# Substitutions in a nanobody directed at a Trapa AMP-binding enzyme domain

A largely helical protein surface poses a mixed chemical problem: a binder must cover exposed nonpolar side chains while accommodating the charges and backbone groups between them. Such a site was addressed here with a nanobody (VHH) against an AMP-binding enzyme C-terminal domain-containing protein from Trapa. All structures were predicted, and all outcomes were computed from their interfaces rather than measured.

Target sequence: MYCRVDGGVRTGPRSKDVIISGGVNLSSVGVETVIYTHPAVNEVAVVARPDPYWGETPCAFICLRRASPDQVKPTEEEIVEFCQARMPHYMASKTVVFKDELPKTSTGKIQKYVLKDMAKSMGNPETSRM

Starting nanobody: QVKLQESGGGLVQPGESLTLSCAVSVRSFSNYYMGWYRQAPGKQREMVASIFSDGRTYYLDSVKGRFTVSRDNTKNTVKLQMNSLKPEDTAIYYCNAARLRDGILEEYWGQGTQVTVSS

The predicted pose of the binder on its target:
Amino acid sequence: MYCRVDGGVRTGPRSKDVIISGGVNLSSVGVETVIYTHPAVNEVAVVARPDPYWGETPCAFICLRRASPDQVKPTEEEIVEFCQARMPHYMASKTVVFKDELPKTSTGKIQKYVLKDMAKSMGNPETSRM
Amino acid sequence: QVKLQESGGGLVQPGESLTLSCAVSVRSFSNYYMGWYRQAPGKQREMVASIFSDGRTYYLDSVKGRFTVSRDNTKNTVKLQMNSLKPEDTAIYYCNAARLRDGILEEYWGQGTQVTVSS
């Protein structure tokens, strides 16, 4: 799903979150920085998703850039693999969710608490696919 | 102006070592995610190794145990120690720096340095 508004300027989330995965503190900003280097990514915010094995895992909410006619839209799995090729496996986002927009304050900052609630409502990931 | 300058490339024999260095002219260097990428002729650019601001590292499977990435935050440098070089390591190696600052991506690339491992 592509962003409804593509202003050409990439923005990140307002705040740094700590994600505790397997007892290790992960910074959401580190994961977001890597994902932002993907040319198809317009906006990303990474929050903690509950996980029965890890406690929490990174979950990336992404608005994609509108593709040109000759560009292929990446899949969620392609973004997961992009992360895995650029950071330690335990740090890489295990969940990618495409959105047409990310929730923002009146000043345009991404509201991570809304995204955290979405990640909680998704339930536990299926372990057979990890 | 931000500038990344790679050095240390060259022609070597299989089994030899090289150390690549990247000098980075930024303020707050310690906040950057630093990476080494390579591109061989006819192939896509691939990340070889990276080091996060907190010192965590990543390595491409084919170079694990042979390559070591490190950073010196006082000298604003990132190094790639490449041991046991193989002909398949022949490529142009690029330094990359990235950070999020107030929600905006800052990303910079070096010009690249050639590494050639003869067969």
């Amino acid at each position: 799903m592509y962003c409804r508004v593509d202003g050409g300027v990439r923005t990140g989330p307002r705040s740094k979150d700590v994600i505790i995965s397997g007892g290790v503190n992960l910074s959401s900003v580190g994961v977001e920085t890597v994902i932002y280097t993907h040319p198809a990514v317009n906006e990303v915010a990474v929050v903690a998703r509950p996980d029965p094995y890890w406690g929490e895992t990174p979950c990336a909410f992404i608005c994609l850039r509108r593709a040109s006619p000759d560009q292929v839209k990446p899949t969620e799995e392609e973004i997961v693999e992009f992360c895995q090729a650029r950071m330690p496996h335990y740090m890489a986002s295990k969940t990618v969710v495409f959105k047409d927009e990310l929730p923002k304050t009146s000043t345009g900052k991404i509201q991570k608490y809304v995204l955290k609630d979405m990640a909680k409502s998704m339930g536990n990931p299926e372990t057979s696919r990890m | 102006q931000v500038k990344l300058q790679e050095s240390g490339g060259g022609l070597v024999q299989p089994g030899e070592s090289l150390t690549l260095s990247c000098a980075v002219s930024v303020r707050s260097f310690s906040n950057y995610y630093m990476g080494w990428y390579r591109q061989a002729p006819g192939k896509q650019r691939e990340m070889v190794a990276s080091i996060f601001s907190d010192g965590r590292t990543y390595y491409l499977d084919s170079v694990k145990g042979r390559f070591t990435v490190s950073r010196d935050n006082t000298k604003n440098t990132v190094k790639l120690q490449m041991n046991s070089l193989k002909p398949e390591d022949t490529a142009i190696y690029y330094c990359n720096a990235a950070r999020l600052r107030d929600g905006i991506l800052e990303e910079y690339w070096g010009q690249g340095t050639q590494v050639t491992v003869s067969s």

Residues were numbered sequentially along each chain, without an antibody numbering scheme. In the starting model, nanobody Tyr33, Met47, Ser50, Phe52 and Tyr58 gathered around target Val34 and Ala85–Met87, while CDR3 lay along the target helix bearing Thr33, Tyr36 and Thr37. Each mutant carried one substitution and was compared with the incumbent, the best design up to that point.

## Y33D

Y33D, in CDR1, was expected to hurt binding severely. Tyr33 had rested against target Val34 and hydrogen-bonded to the backbone of target Arg86, whereas the mutant could not be placed reliably. A short, charged aspartate probably supplied neither the reach nor the nonpolar surface.

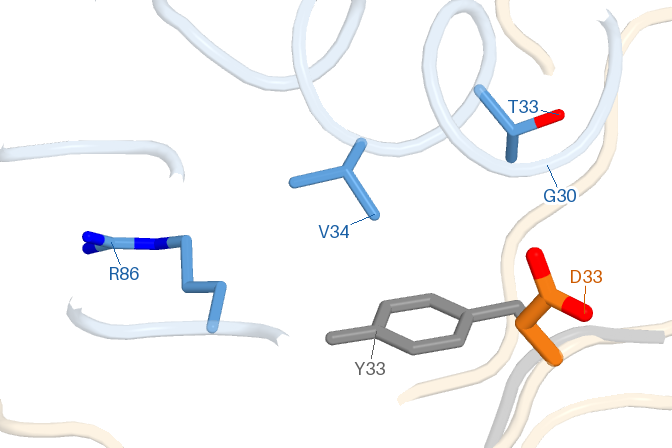
Y33D overlaid on the incumbent's pose near target Val34 and Arg86, with the old side chain gray, the new one orange and target residues blue. Throughout, dashed lines are the polar contacts of just the one model drawn; a bond that most other predictions lack is treated as absent in the text.

## G103F

The CDR3 substitution G103F was expected to hurt badly. Gly103 had only grazed target Arg10, Thr11, Gly12 and Tyr36, and phenylalanine left the binding mode uncertain. The loop may have needed glycine's small size or backbone freedom.

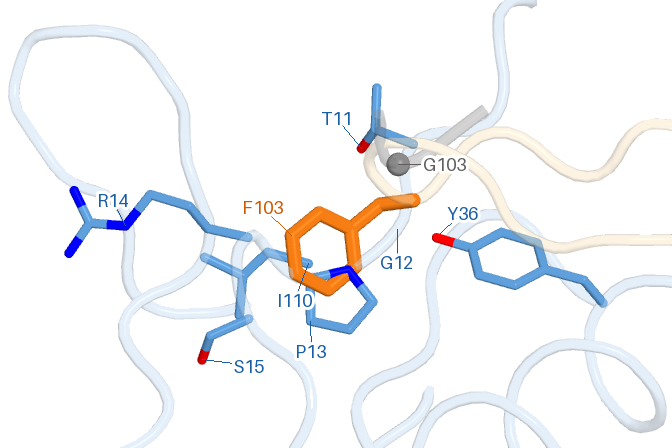
G103F superimposed on the incumbent's pose, with target Thr11, Gly12 and Tyr36.

## F52P

In CDR2, F52P was expected to hurt greatly. Phe52 had covered a nonpolar patch formed by target Gly30, Val34, Met87 and Met91. No dependable arrangement emerged with proline, which probably left that patch unfilled and may have distorted the backbone.

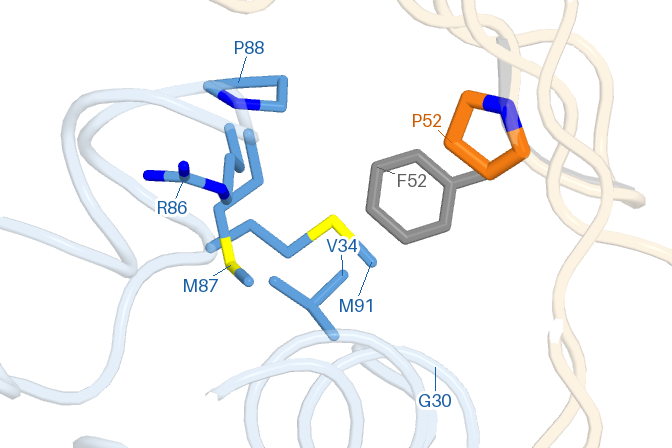
F52P overlaid on the incumbent's pose, with target Gly30, Val34, Met87 and Met91.

## E107Y

E107Y, also in the nanobody's loops, was expected to hurt considerably. Glu107 of CDR3 had leaned on target Thr37, but the mutant's placement was unresolved. A rigid ring may have fitted this polar neighbour less well than flexible glutamate.

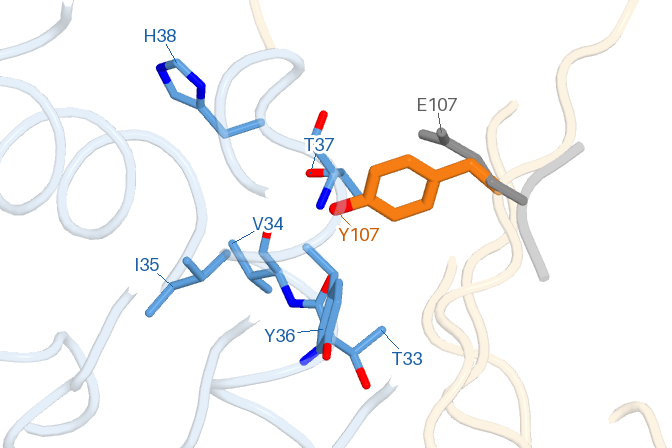
E107Y superimposed on the incumbent's pose, with target Tyr36, Thr37 and His38.

## R99Y

R99Y, in CDR3, was expected to help. Arginine and tyrosine alike only brushed target Thr33, so the contacts did not explain the gain. Removal of a positive charge or a change in loop support might have contributed. This mutant became the incumbent.

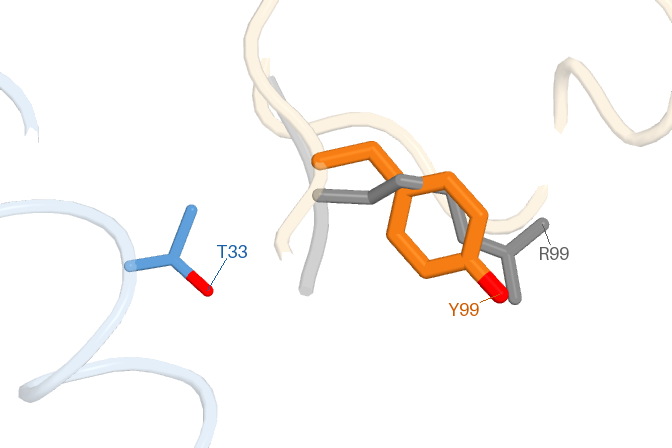
R99Y beside target Thr33.

## G103Y

On the Tyr99 background, G103Y was expected to hurt severely. Gly103 had skimmed target Arg10, Arg14 and Tyr36, and tyrosine yielded no trustworthy complex. Both aromatic replacements thus pointed to limited space or a backbone shape requiring glycine.

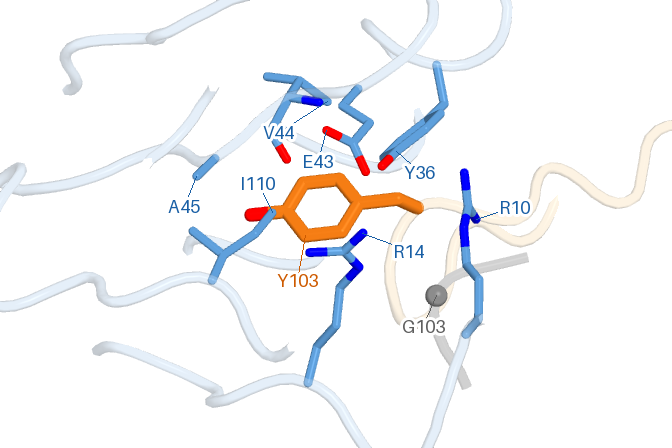
G103Y overlaid on the incumbent's pose, with target Arg10, Arg14 and Tyr36.

## I104F

At the next CDR3 position, I104F was expected to hurt substantially. Ile104 had made marginal contact with target Arg10, and phenylalanine kept no consistent contact with the target. So small a change hardly explained the penalty, although the branched isoleucine may have helped shape the loop.

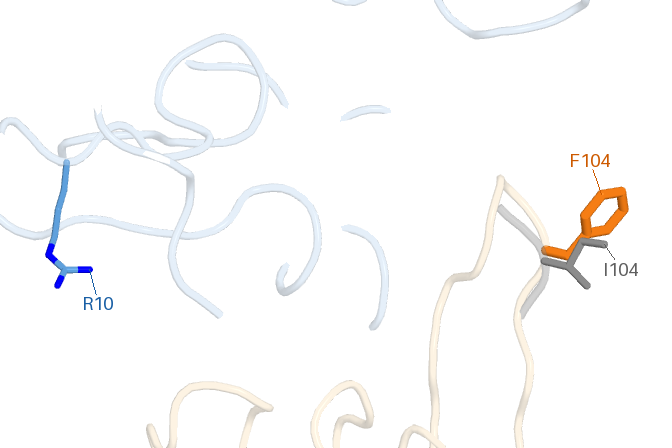
I104F near target Arg10.

## Y58L

The CDR2 substitution Y58L was expected to hurt markedly. Tyr58 had lain across target Ala85, Arg86 and Met87 and hydrogen-bonded to the Ala85 backbone. The mutant's orientation was uncertain, plausibly because leucine offered neither a flat ring nor a polar tip.

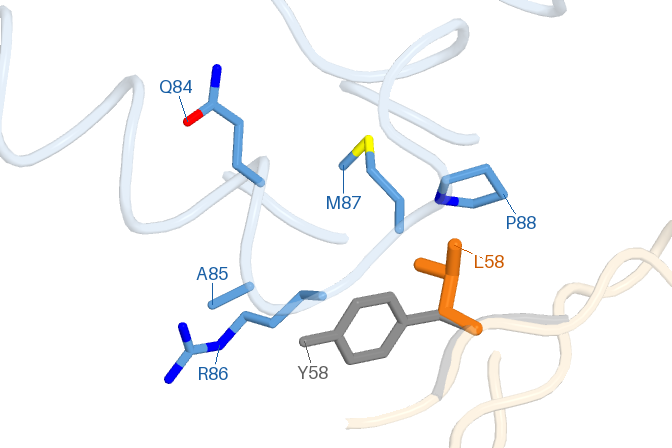
Y58L superimposed on the incumbent's pose, with target Ala85, Arg86 and Met87.

## A98M

A98M, near the start of CDR3, was expected to hurt badly. Ala98 had sat in glancing contact with target Thr33 and Thr37, and methionine prevented a reliable prediction of the complex. The longer side chain may have crowded the helix or the nanobody's own loop.

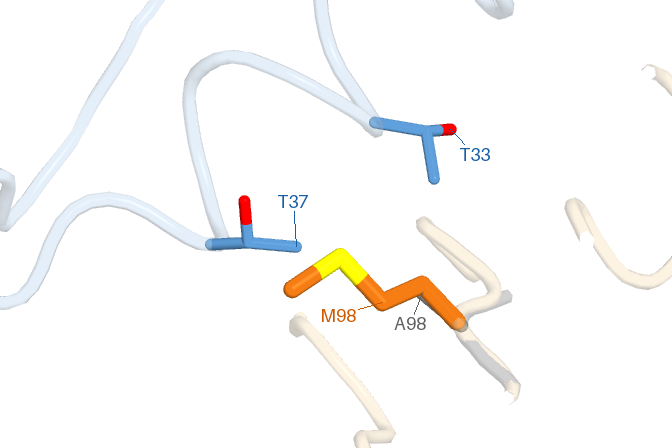
A98M overlaid on the incumbent's pose, with target Thr33 and Thr37.

## Y58H

Y58H was expected to hurt greatly. Tyrosine's contacts with target Ala85–Met87 gave way to an undetermined binding mode. Although histidine is aromatic and can donate a hydrogen bond, it was probably too short to reach the Ala85 backbone while covering the same surface.

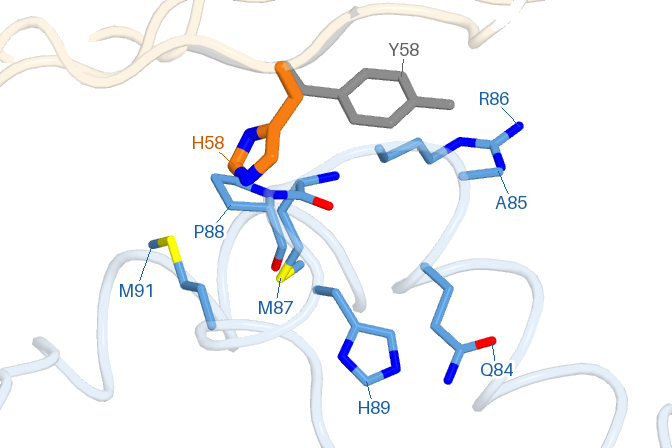
Y58H superimposed on the incumbent's pose, with target Ala85, Arg86 and Met87.

## R56T

In CDR2, R56T was expected to help. Arg56 had hydrogen-bonded to the backbone of target Asn25. Threonine instead nestled against target Pro88, which nanobody Tyr58 now also contacted. Close packing around the proline ring apparently outweighed a hydrogen bond from a long, flexible side chain. The mutant became the incumbent, carrying R99Y and R56T into subsequent comparisons.

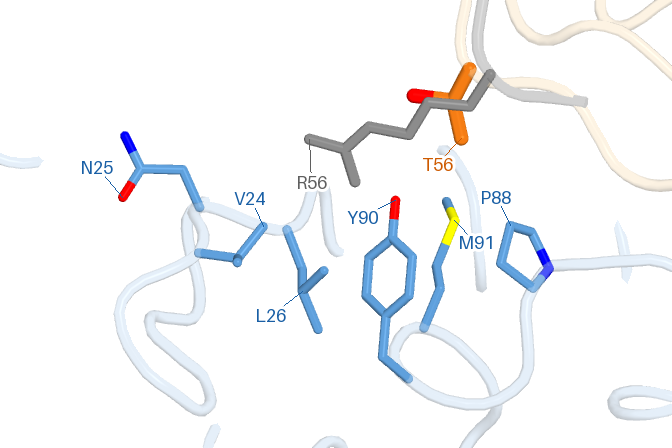
R56T with target Asn25 and Pro88.

## F52W

F52W was expected to hurt severely. Tryptophan met the same target residues as phenylalanine (Gly30, Val34, Met87 and Met91), so contact identity did not account for the decline. As with proline, a mismatch in shape was plausible, here from excess bulk.

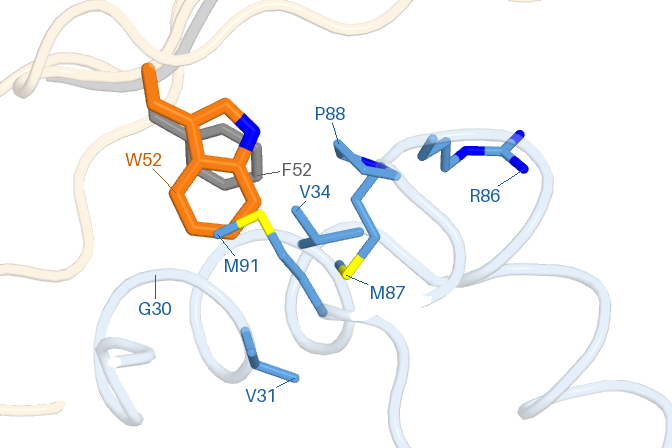
F52W with target Gly30, Val34, Met87 and Met91.

## L105P

The CDR3 substitution L105P was expected to hurt considerably. Leu105 had spanned target Tyr36 and Thr37, while proline retained only Tyr36. Nanobody Leu100 also lost its contact with target Glu32, suggesting that the shorter, constrained residue had shifted the loop along the helix.

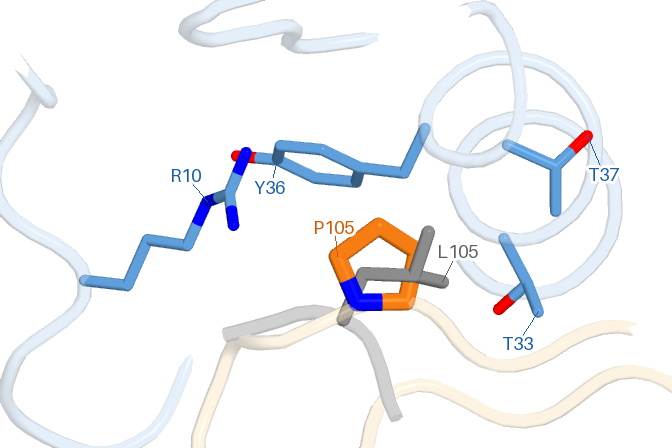
L105P with target Tyr36 and Thr37.

## F52R

F52R was expected to hurt badly. With phenylalanine gone from target Gly30, Val34, Met87 and Met91, no credible complex was obtained. Arginine would have brought a charge into nonpolar surroundings. Together, the proline, tryptophan and arginine mutants suggested a need for a hydrophobic side chain of phenylalanine's size.

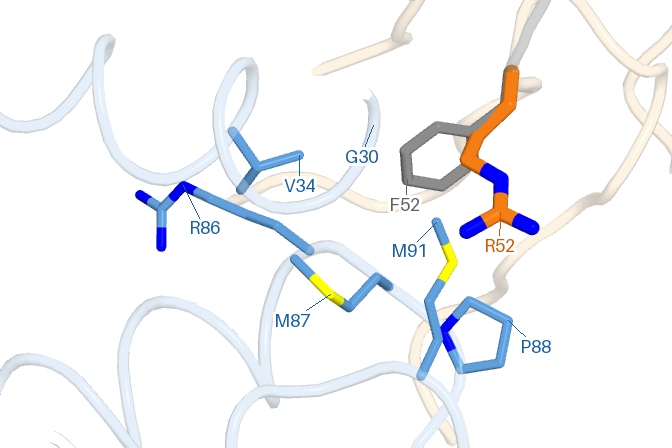
F52R overlaid on the incumbent's pose, with target Gly30, Val34, Met87 and Met91.

## E107Y with Thr56 and Tyr99

In this background, E107Y was expected to hurt substantially. Glu107 still adjoined target Thr37 in the incumbent, and tyrosine again left the nanobody's position in doubt. The intervening substitutions had apparently not eased the poor fit.

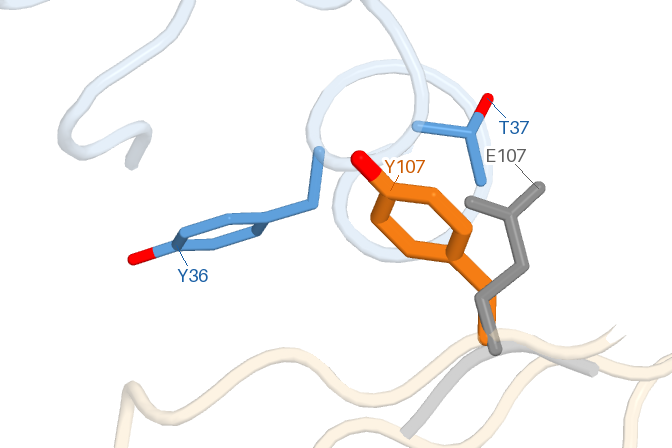
E107Y superimposed on the incumbent's pose, with target Tyr36 and Thr37.

## L105Y

L105Y was expected to hurt markedly. Leucine had fitted against target Tyr36 and Thr37, but the tyrosine mutant lacked a well-defined placement. Since proline had also fared poorly, the position seemed to suit an aliphatic side chain of intermediate reach.

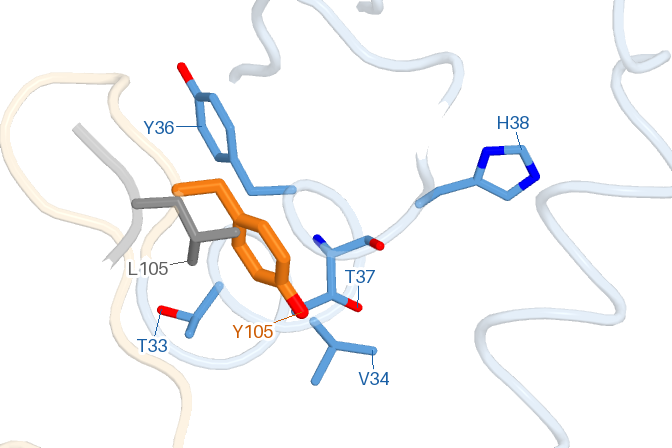
L105Y overlaid on the incumbent's pose, with target Tyr36 and Thr37.

## Y58N

Y58N was expected to hurt greatly. Tyr58 by then covered target Ala85–Pro88 and retained its bond to the Ala85 backbone, whereas asparagine gave no reliable binding geometry. Like leucine and histidine, it probably could not combine broad coverage with a distant hydrogen-bond donor.

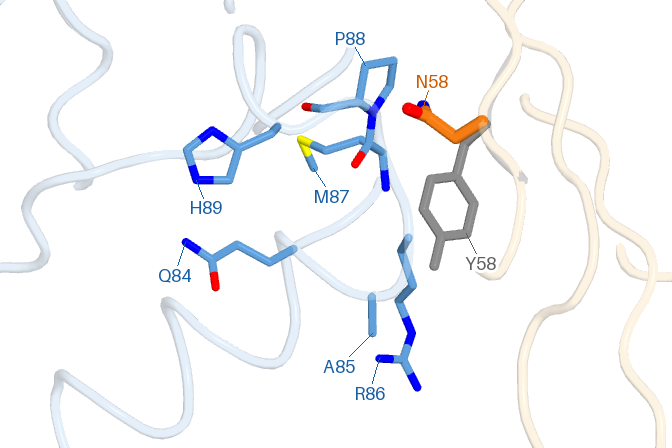
Y58N superimposed on the incumbent's pose, with target Ala85, Arg86, Met87 and Pro88.

## Final design and site preferences

The best design combined R56T and R99Y. It was predicted to be far better than the starting nanobody, and its interface was modelled with confidence.

Final nanobody: QVKLQESGGGLVQPGESLTLSCAVSVRSFSNYYMGWYRQAPGKQREMVASIFSDGTTYYLDSVKGRFTVSRDNTKNTVKLQMNSLKPEDTAIYYCNAAYLRDGILEEYWGQGTQVTVSS

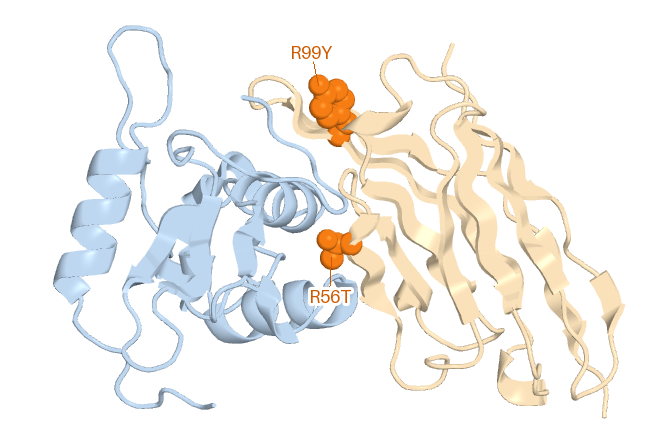
The final complex, with the target pale blue, the nanobody pale orange and side chains differing from the start shown as orange spheres.

The predictions favored an aromatic core of closely matched shapes: nanobody Phe52 on the target's Gly30, Val34, Met87 and Met91 patch, with Tyr33 and Tyr58 pairing nonpolar coverage with hydrogen bonds to the target backbone at Arg86 and Ala85. Nanobody Ser50 and Met47 also engaged target Arg86, and Leu100 met target Glu32, Thr33 and Tyr36, but these positions were not varied.

Around that core, the models preferred compact threonine at nanobody position 56 beside target Pro88, leucine at 105 against target Tyr36 and Thr37, and glutamate over tyrosine at 107. Tyrosine outperformed arginine at 99 for reasons that remained unclear. The changes to avoid, on these predictions, were shortening Tyr33 or Tyr58, altering the size or polarity of Phe52, placing proline or tyrosine at 105, and adding bulk at Ala98, Gly103 or Ile104, where sparse target contact did not imply tolerance of substitution.